A minibinder against an Htaa domain-containing protein

The surface covered by the starting binder combined helical, strand and loop segments of an Htaa domain-containing protein from an Actinomycetes bacterium. It offered aromatic and aliphatic side chains, exposed backbone and a pair of histidines.

Target sequence: MPNAPESSAHLTGLLWGLSGGFLTYLHRMNAHIQLSSGAGQTSTSDFYFPDQDQDQFDYHLLTGTLTFTGGVRVVAHHGLLNVAFVAPWLVISDRSVRLSVADERGESLPRIELADVSLPTPTCDGTTLMWSGAQTYLLESGLSLFGDAYPASTSLAPITLRIPWRE

Starting binder, 86 residues: GFPNIKAESSIPANDEDAYVIIKLEGVTKEQAKAVAKQIVKDYADGAKVKAKKDKDDDGNEYYIYYVPNFRVKVYKKNGDYRLKVQ

Computed backbone of the complex, before any changes:
């Protein structure tokens, strides 16, 4: 059987819901959503970014870098609305968890540090390690993506991470 | 559309904000107003576009172009005109 397409229950990657306000706006404007490099959108309108081989992550310590690929670009208003989120990474250390995205020019470095992340206790079913609904807080370096309309530490949409478990 | 206008756009952070902000780079007030009117016209479904001019709490002028259930606010911040589309 080909891979079942619509259930995200066993899909590995990063899920990000953006916000209900923005999704409502996109629907009203008939905005064009461009998905690239394996990115997707779930039936609940969350965006999906595929995981990569997590070669920089220590499964014993649960620290290091988790990398995801894929791009989501939203275009409306004759190109005047043109915003992209590409290749999110999560850097997990003893002192912080930081979410970043690639520069809009499509290069992997430098990163745009978007948010501080509060990781919940992960769960593991023996094959998949999951952090569900991690709260995110806007960093000063990410303010311009939100129109400079919000102060640092503003709560953003939560993220959910699912990666293959490795002993 | 607007081939000579360079813009930088952003999305709202929270679930209750159904808008976007578009920064228009290097445009005049009249260019920004014209863009705002056109965006409203694109979604007016035949309704007449109305306009309002007012000042914010800091005394800065802004303009709103609107129809029922849709509006574009034109304002200046940090040297650039911006559109709040909602």
């Amino acid at each position: 059987m080909p891979n079942a397409p619509e259930s995200s229950a066993h899909l590995t990657g990063l899920l990000w819901g953006l916000s209900g306000g923005f999704l409502t706006y996109l629907h009203r404007m008939n905005a064009h959503i461009q998905l690239s490099s394996g990115a997707g959108q779930t039936s609940t309108s969350d965006f999906y970014f595929p995981d990569q081989d997590q070669d920089q992550f220590d499964y014993h310590l649960l620290t290091g870098t988790l990398t995801f690929t894929g791009g989501v670009r939203v275009v409306a208003h004759h190109g005047l609305l043109n915003v992209a989120f590409v290749a999110p990474w999560l850097v997990i250390s003893d002192r912080s968890v930081r979410l970043s995205v690639a520069d809009e020019r499509g290069e992997s470095l430098p990163r745009i540090e978007l948010a501080d992340v509060s990781l919940p206790t992960p769960t593991c079913d023996g094959t998949t390690l999951m952090w569900s609904g991690a709260q995110t807080y806007l960093l000063e370096s990410g303010l311009s993506l939100f129109g400079d309309a919000y102060p640092a530490s503003t709560s953003l949409a939560p993220i959910t991470l699912r990666i293959p478990w490795r002993e | 559309g607007f081939p000579n206008i360079k813009a930088e756009s952003s999305i709202p952070a929270n679930d209750e904000d159904a808008y976007v902000i578009i920064k228009l780079e290097g445009v005049t007030k009249e260019q920004a107003k014209a863009v705002a009117k056109q965006i409203v016209k694109d979604y007016a479904d035949g309704a007449k576009v109305k306009a309002k001019k007012d000042k914010d709490d800091d005394g800065n002028e802004y303009y709103i172009y609107y129809v029922p259930n849709f509006r574009v606010k034109v304002y200046k911040k940090n040297g650039d005109y911006r559109l709040k589309v909602q």

All structures and outcomes here came from computation, and no affinity was measured. Each step made one or two replacements in the baseline, meaning the best binder up to that point.

For the binder carrying Y to W at position 43, the predicted association with the target was on par with the baseline. On the binder's first helix, Y43 had rested against target M29 and H77. Tryptophan kept only the methionine contact, and the larger ring brought no benefit, so tyrosine stayed.

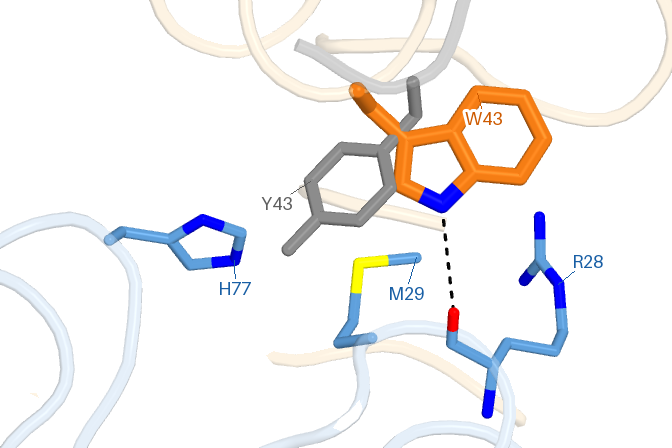
Y to W at position 43 near target R28, M29 and H77, with the old side chain gray, the new one orange and target residues blue. Dashes in these pictures mark polar contacts in a single prediction; the text follows the consensus of the predictions, so the two can differ.

All told, the variant with I to Y at position 11 and D to E at position 42 was predicted to bind more weakly. The binder's loop residue I11 had nestled among target F22, V83, F85 and F146, while its helical D42 hydrogen-bonded to target H78. The variant could not be placed reliably and was dropped. A bulky, hydroxyl-bearing ring may have suited that greasy pocket poorly, but the longer acid could also have contributed.

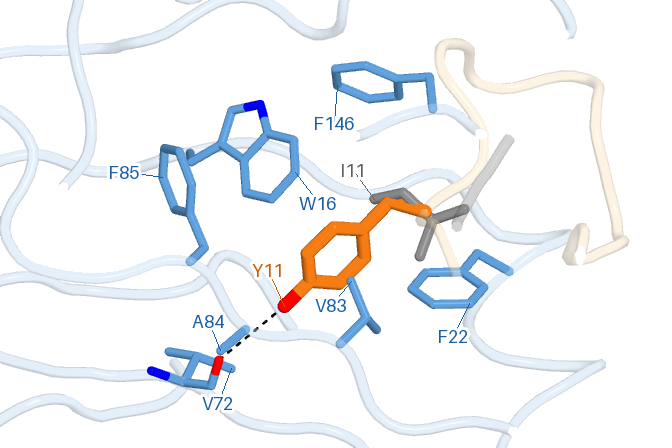
I to Y at position 11, with target F22, V83, F85 and F146.

With E to Q at position 8 and I to T at position 11, the modelled complex became less stable. No trustworthy pose emerged, and the pair was discarded. Binder E8 had only grazed target S144, so the smaller, more polar threonine in the hydrophobic pocket was the likelier cause, though it was not tested alone.

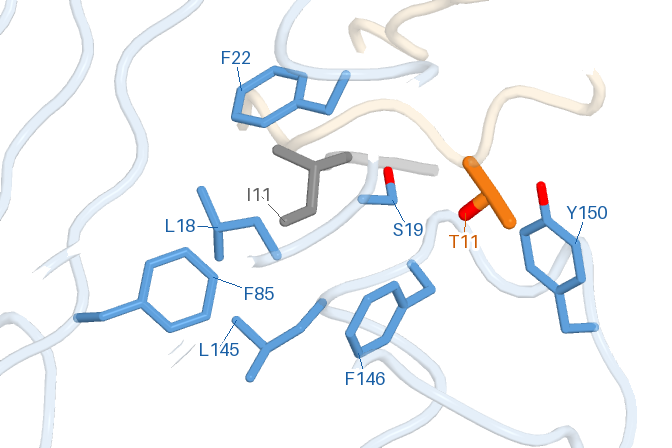
I to T at position 11, overlaid on the earlier pose, with target F22, F85 and F146.

For the binder carrying S to A at position 10 and A to L at position 18, the computed association matched the baseline. In the first strand, alanine kept serine's contact with target F146 but lost L145 and the hydrogen bond to the G147 backbone. The loop leucine still touched target G21 and exchanged T24 for Y25. Nearby backbone bonds also rearranged, with gains and losses perhaps cancelling, and neither replacement was kept.

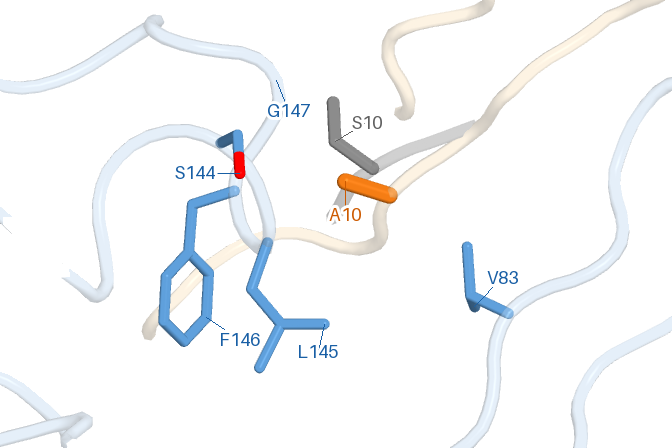
S to A at position 10, with target L145, F146 and G147.

The variant with V to I at position 85 was predicted to bind more strongly. On the binder's last strand, valine had touched target Y25, and isoleucine reached H77 as well. The extra carbon probably filled space between the two rings while preserving the branched shape that suits a strand. This became the baseline.

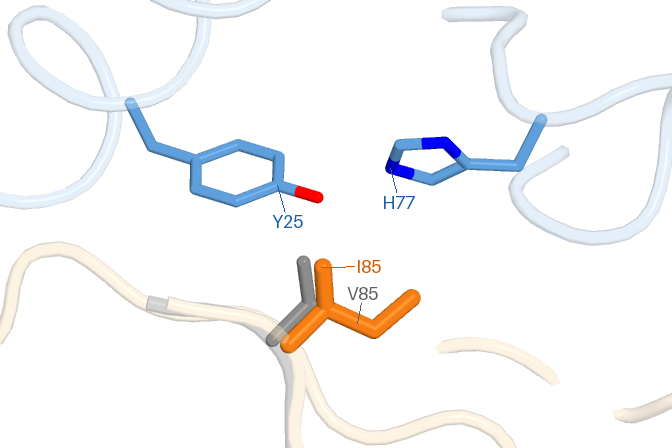
V to I at position 85, with target Y25 and H77.

Once the binder acquired I to F at position 11, the complex was expected to be less stable. Phenylalanine retained the pocket contacts and added target L18, but the backbone hydrogen bond to target L145 disappeared, as did one from binder Y43 to the M29 backbone. The pocket seemed to depend on shape as well as hydrophobicity, and isoleucine remained.

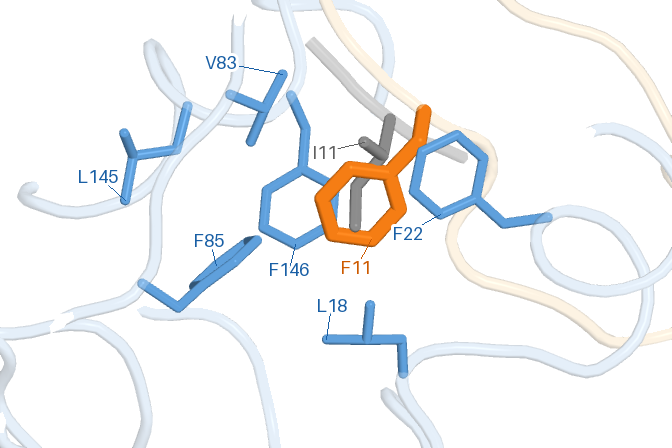
I to F at position 11, with target L18, F22, V83, F85 and F146.

With E to R at position 8, the predicted association was level with the baseline. Glutamate had brushed target R105 and S144, whereas arginine hydrogen-bonded to S144. The following loop gained contact with target G21, but binder S10 and I11 lost bonds to the target backbone. Charge seemed to matter little at this peripheral site, and E8 stayed.

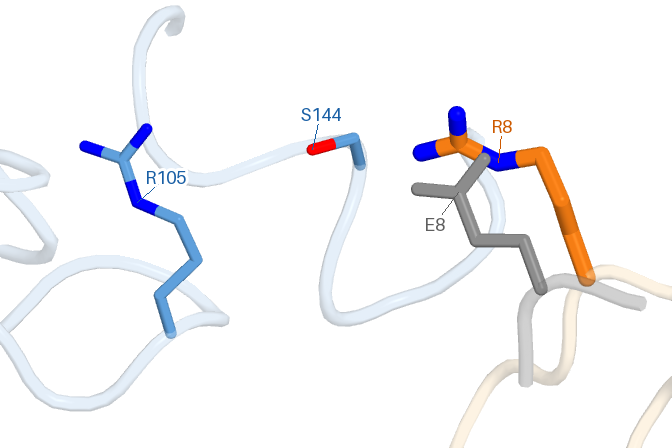
E to R at position 8, with target R105 and S144.

Overall, the variant with N to G at position 14 bound more strongly in the prediction. Asparagine had only skimmed target S19, G21 and Y150. Glycine formed a backbone-to-backbone hydrogen bond with G21, and binder P12 settled against the same residue. Glycine's conformational freedom plausibly let the loop sit closer to the target helix, and it was carried forward.

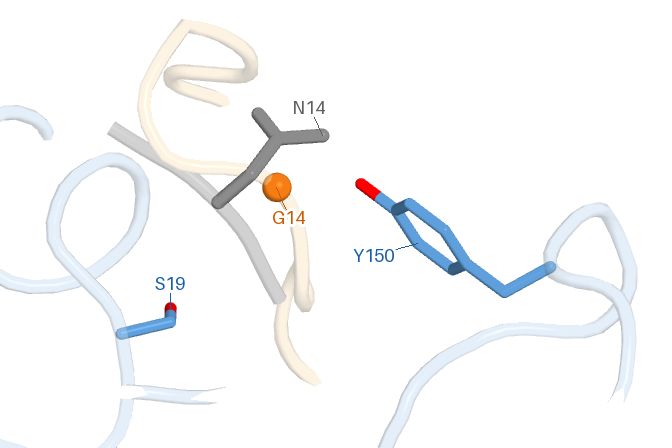
N to G at position 14, with target S19 and Y150.

With P to F at position 12, the modelled complex was far less stable. Proline had lain against target G21 and F22, its backbone bonded to S19. Phenylalanine instead met target Y150 and L156, while binder A13 lost its hold on Y150 and G14 lost its bond to G21. The loop probably relied on proline's compact, rigid ring, which was retained.

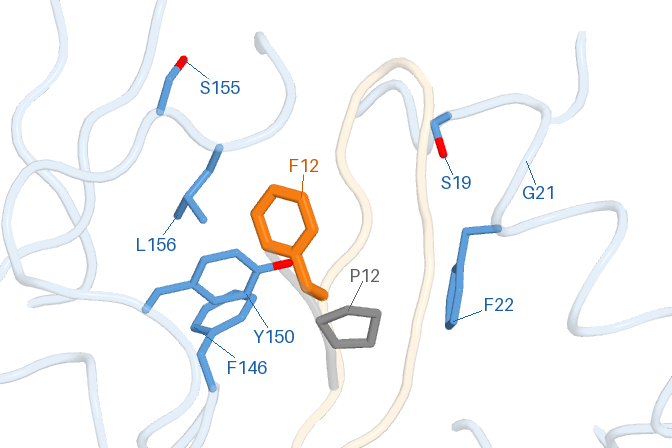
P to F at position 12, with target G21, F22, Y150 and L156.

For the binder carrying G to N at position 26, the computed association was comparable to the baseline. Neither residue made lasting contact with the target from this loop, consistent with the unchanged outcome. Glycine stayed.

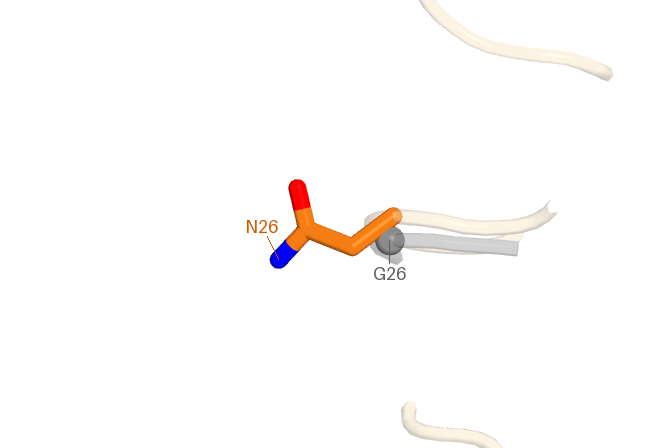
G to N at position 26, with no target residue close enough to draw.

The variant with F to L at position 2 and I to L at position 11 was predicted to bind much more weakly. Binder F2 had leaned on target H78, a contact leucine did not sustain. The pose shifted, and binder L11 lay against target Y150, away from the pocket. Even an isomer of isoleucine may have fitted badly, although the lost aromatic contact could share the blame. Both replacements were rejected.

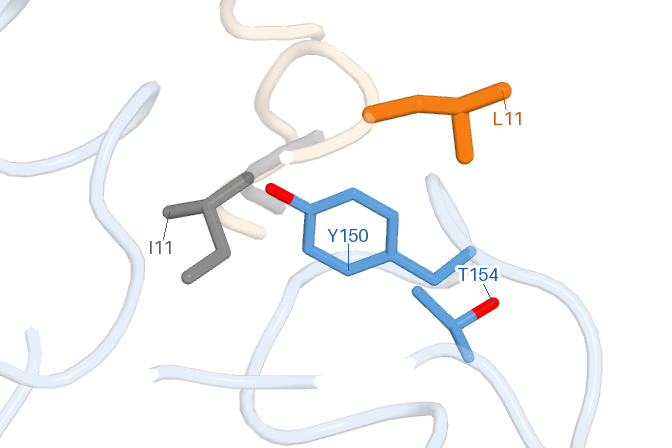
I to L at position 11, with the old binder overlaid on the new pose, near target Y150 and T154.

With Y to W at position 19 and I to V at position 85, the complex was expected to be about as stable as before. In the binder's loop, tryptophan traded tyrosine's hydrogen bond to target Y150 for packing against A149 and Y150. Valine again fell short of target H77. The broader ring may have offset that loss, but it was never tested alone, and the baseline kept Y19 and I85.

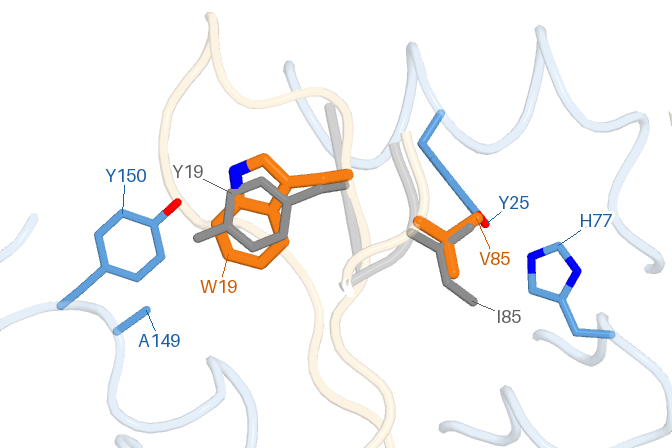
Y to W at position 19 and I to V at position 85, with target Y25, H77, A149 and Y150.

For the binder carrying I to D at position 22, the predicted association was heavily disfavored. From the second strand, isoleucine had covered target L80 and L81, and aspartate left no dependable pose. Burying a charge against leucines was probably too costly, so I22 stayed.

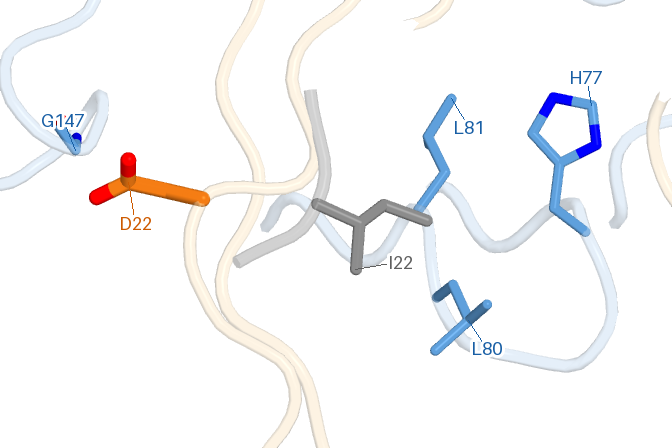
I to D at position 22, with target L80 and L81.

All told, the variant with I to Q at position 11 was computed to bind far more weakly. It had no credible pose and was discarded. A flexible, polar amide presumably could not replace isoleucine's close fit among target F22, V83, F85 and F146.

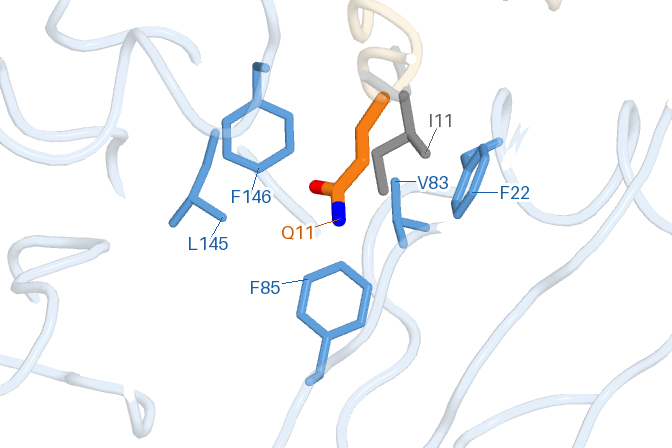
I to Q at position 11, with target F22, V83, F85 and F146.

Once the binder acquired S to D at position 9, the modelled complex was much less stable. Serine, in the first strand, had touched target L81 and hydrogen-bonded to the N82 backbone. With aspartate the binding mode became uncertain, perhaps because a larger, charged group could not be accommodated so near the target backbone. Serine remained.

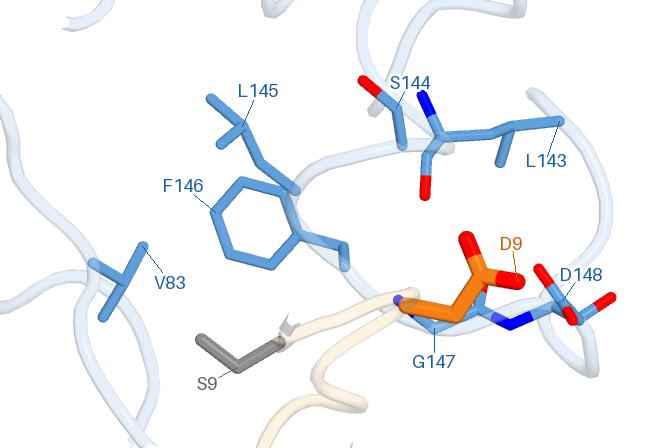
S to D at position 9, overlaid on the earlier pose, with target V83, L145, F146 and G147.

With L to H at position 24, the predicted association fell far below the baseline. Leucine, on the second strand, had pressed against target L80, and the histidine variant had no reliable placement. A polar ring may have disrupted this hydrophobic contact or the binder's own packing, and it was not kept.

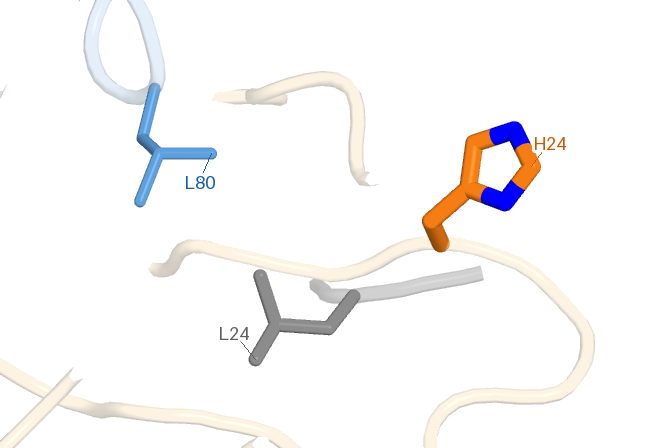
L to H at position 24, overlaid on the earlier pose, with target L80.

The variant with V to T at position 20 and I to L at position 22 was expected to bind much more weakly. Binder V20 had touched target F22, Y25 and L81, but threonine held only Y25, while the new leucine preserved contact with target L80 and L81. Binder D15 and D17 also lost hydrogen bonds to target G21 and Y150, respectively. The contacts pointed toward threonine's hydroxyl on a nonpolar surface without isolating it, and both replacements were dropped.

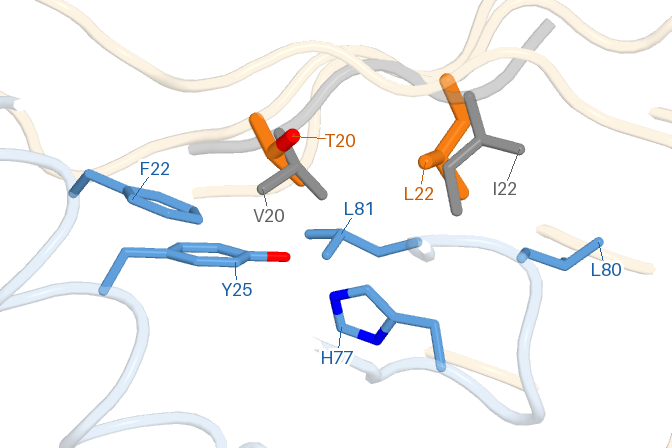
V to T at position 20 and I to L at position 22, with target F22, Y25, L80 and L81.

With A to K at position 44 and F to V at position 70, the complex was predicted to be far more stable. Loop position 44 had no persistent target contact either way, and strand position 70 touched target M29 with either side chain. Elsewhere, binder S10 and I11 gained hydrogen bonds to the backbone of target D148 and F146, respectively, while binder S9, A13 and D15 each lost an interaction. The local contacts did not explain the gain, and neither replacement could be credited alone. Both were adopted.

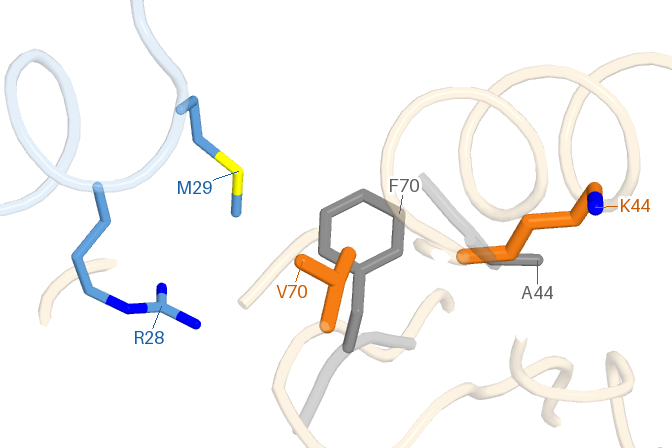
F to V at position 70 and A to K at position 44, with target R28 and M29.

That binder was the best overall, carrying G14, K44, V70 and I85. Its predicted binding was far better than at the start, with a confidently modelled interface.

Final sequence: GFPNIKAESSIPAGDEDAYVIIKLEGVTKEQAKAVAKQIVKDYKDGAKVKAKKDKDDDGNEYYIYYVPNVRVKVYKKNGDYRLKIQ

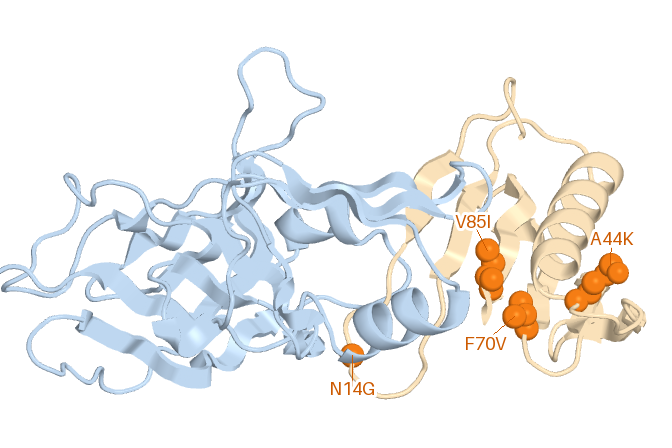
The whole final complex, with the target pale blue, the binder pale orange and side chains that differ from the start as orange spheres.

The predictions favored a closely fitted hydrophobic center: binder I11 among target F22, F85 and F146, and aliphatic binder residues V20, I22 and L24 across target F22, Y25, L80 and L81. No variant that replaced I11 matched its baseline. They also favored a compact loop, with binder P12 and G14 against target S19 and G21, and isoleucine at position 85 bridging target Y25 and H77. K44 and V70 were supported only as a pair. Around the edge, binder S10 and D42 supplied hydrogen bonds to target D148 and H78, and aromatic binder residues F2, Y19 and Y43 covered target H78, Y150 and M29, respectively.

The predictions argued against polar or charged side chains on the hydrophobic center, large rings at positions 11 and 12, and aspartate at position 9. Positions 8, 26 and 43 tolerated the single replacements tried but gained nothing from them.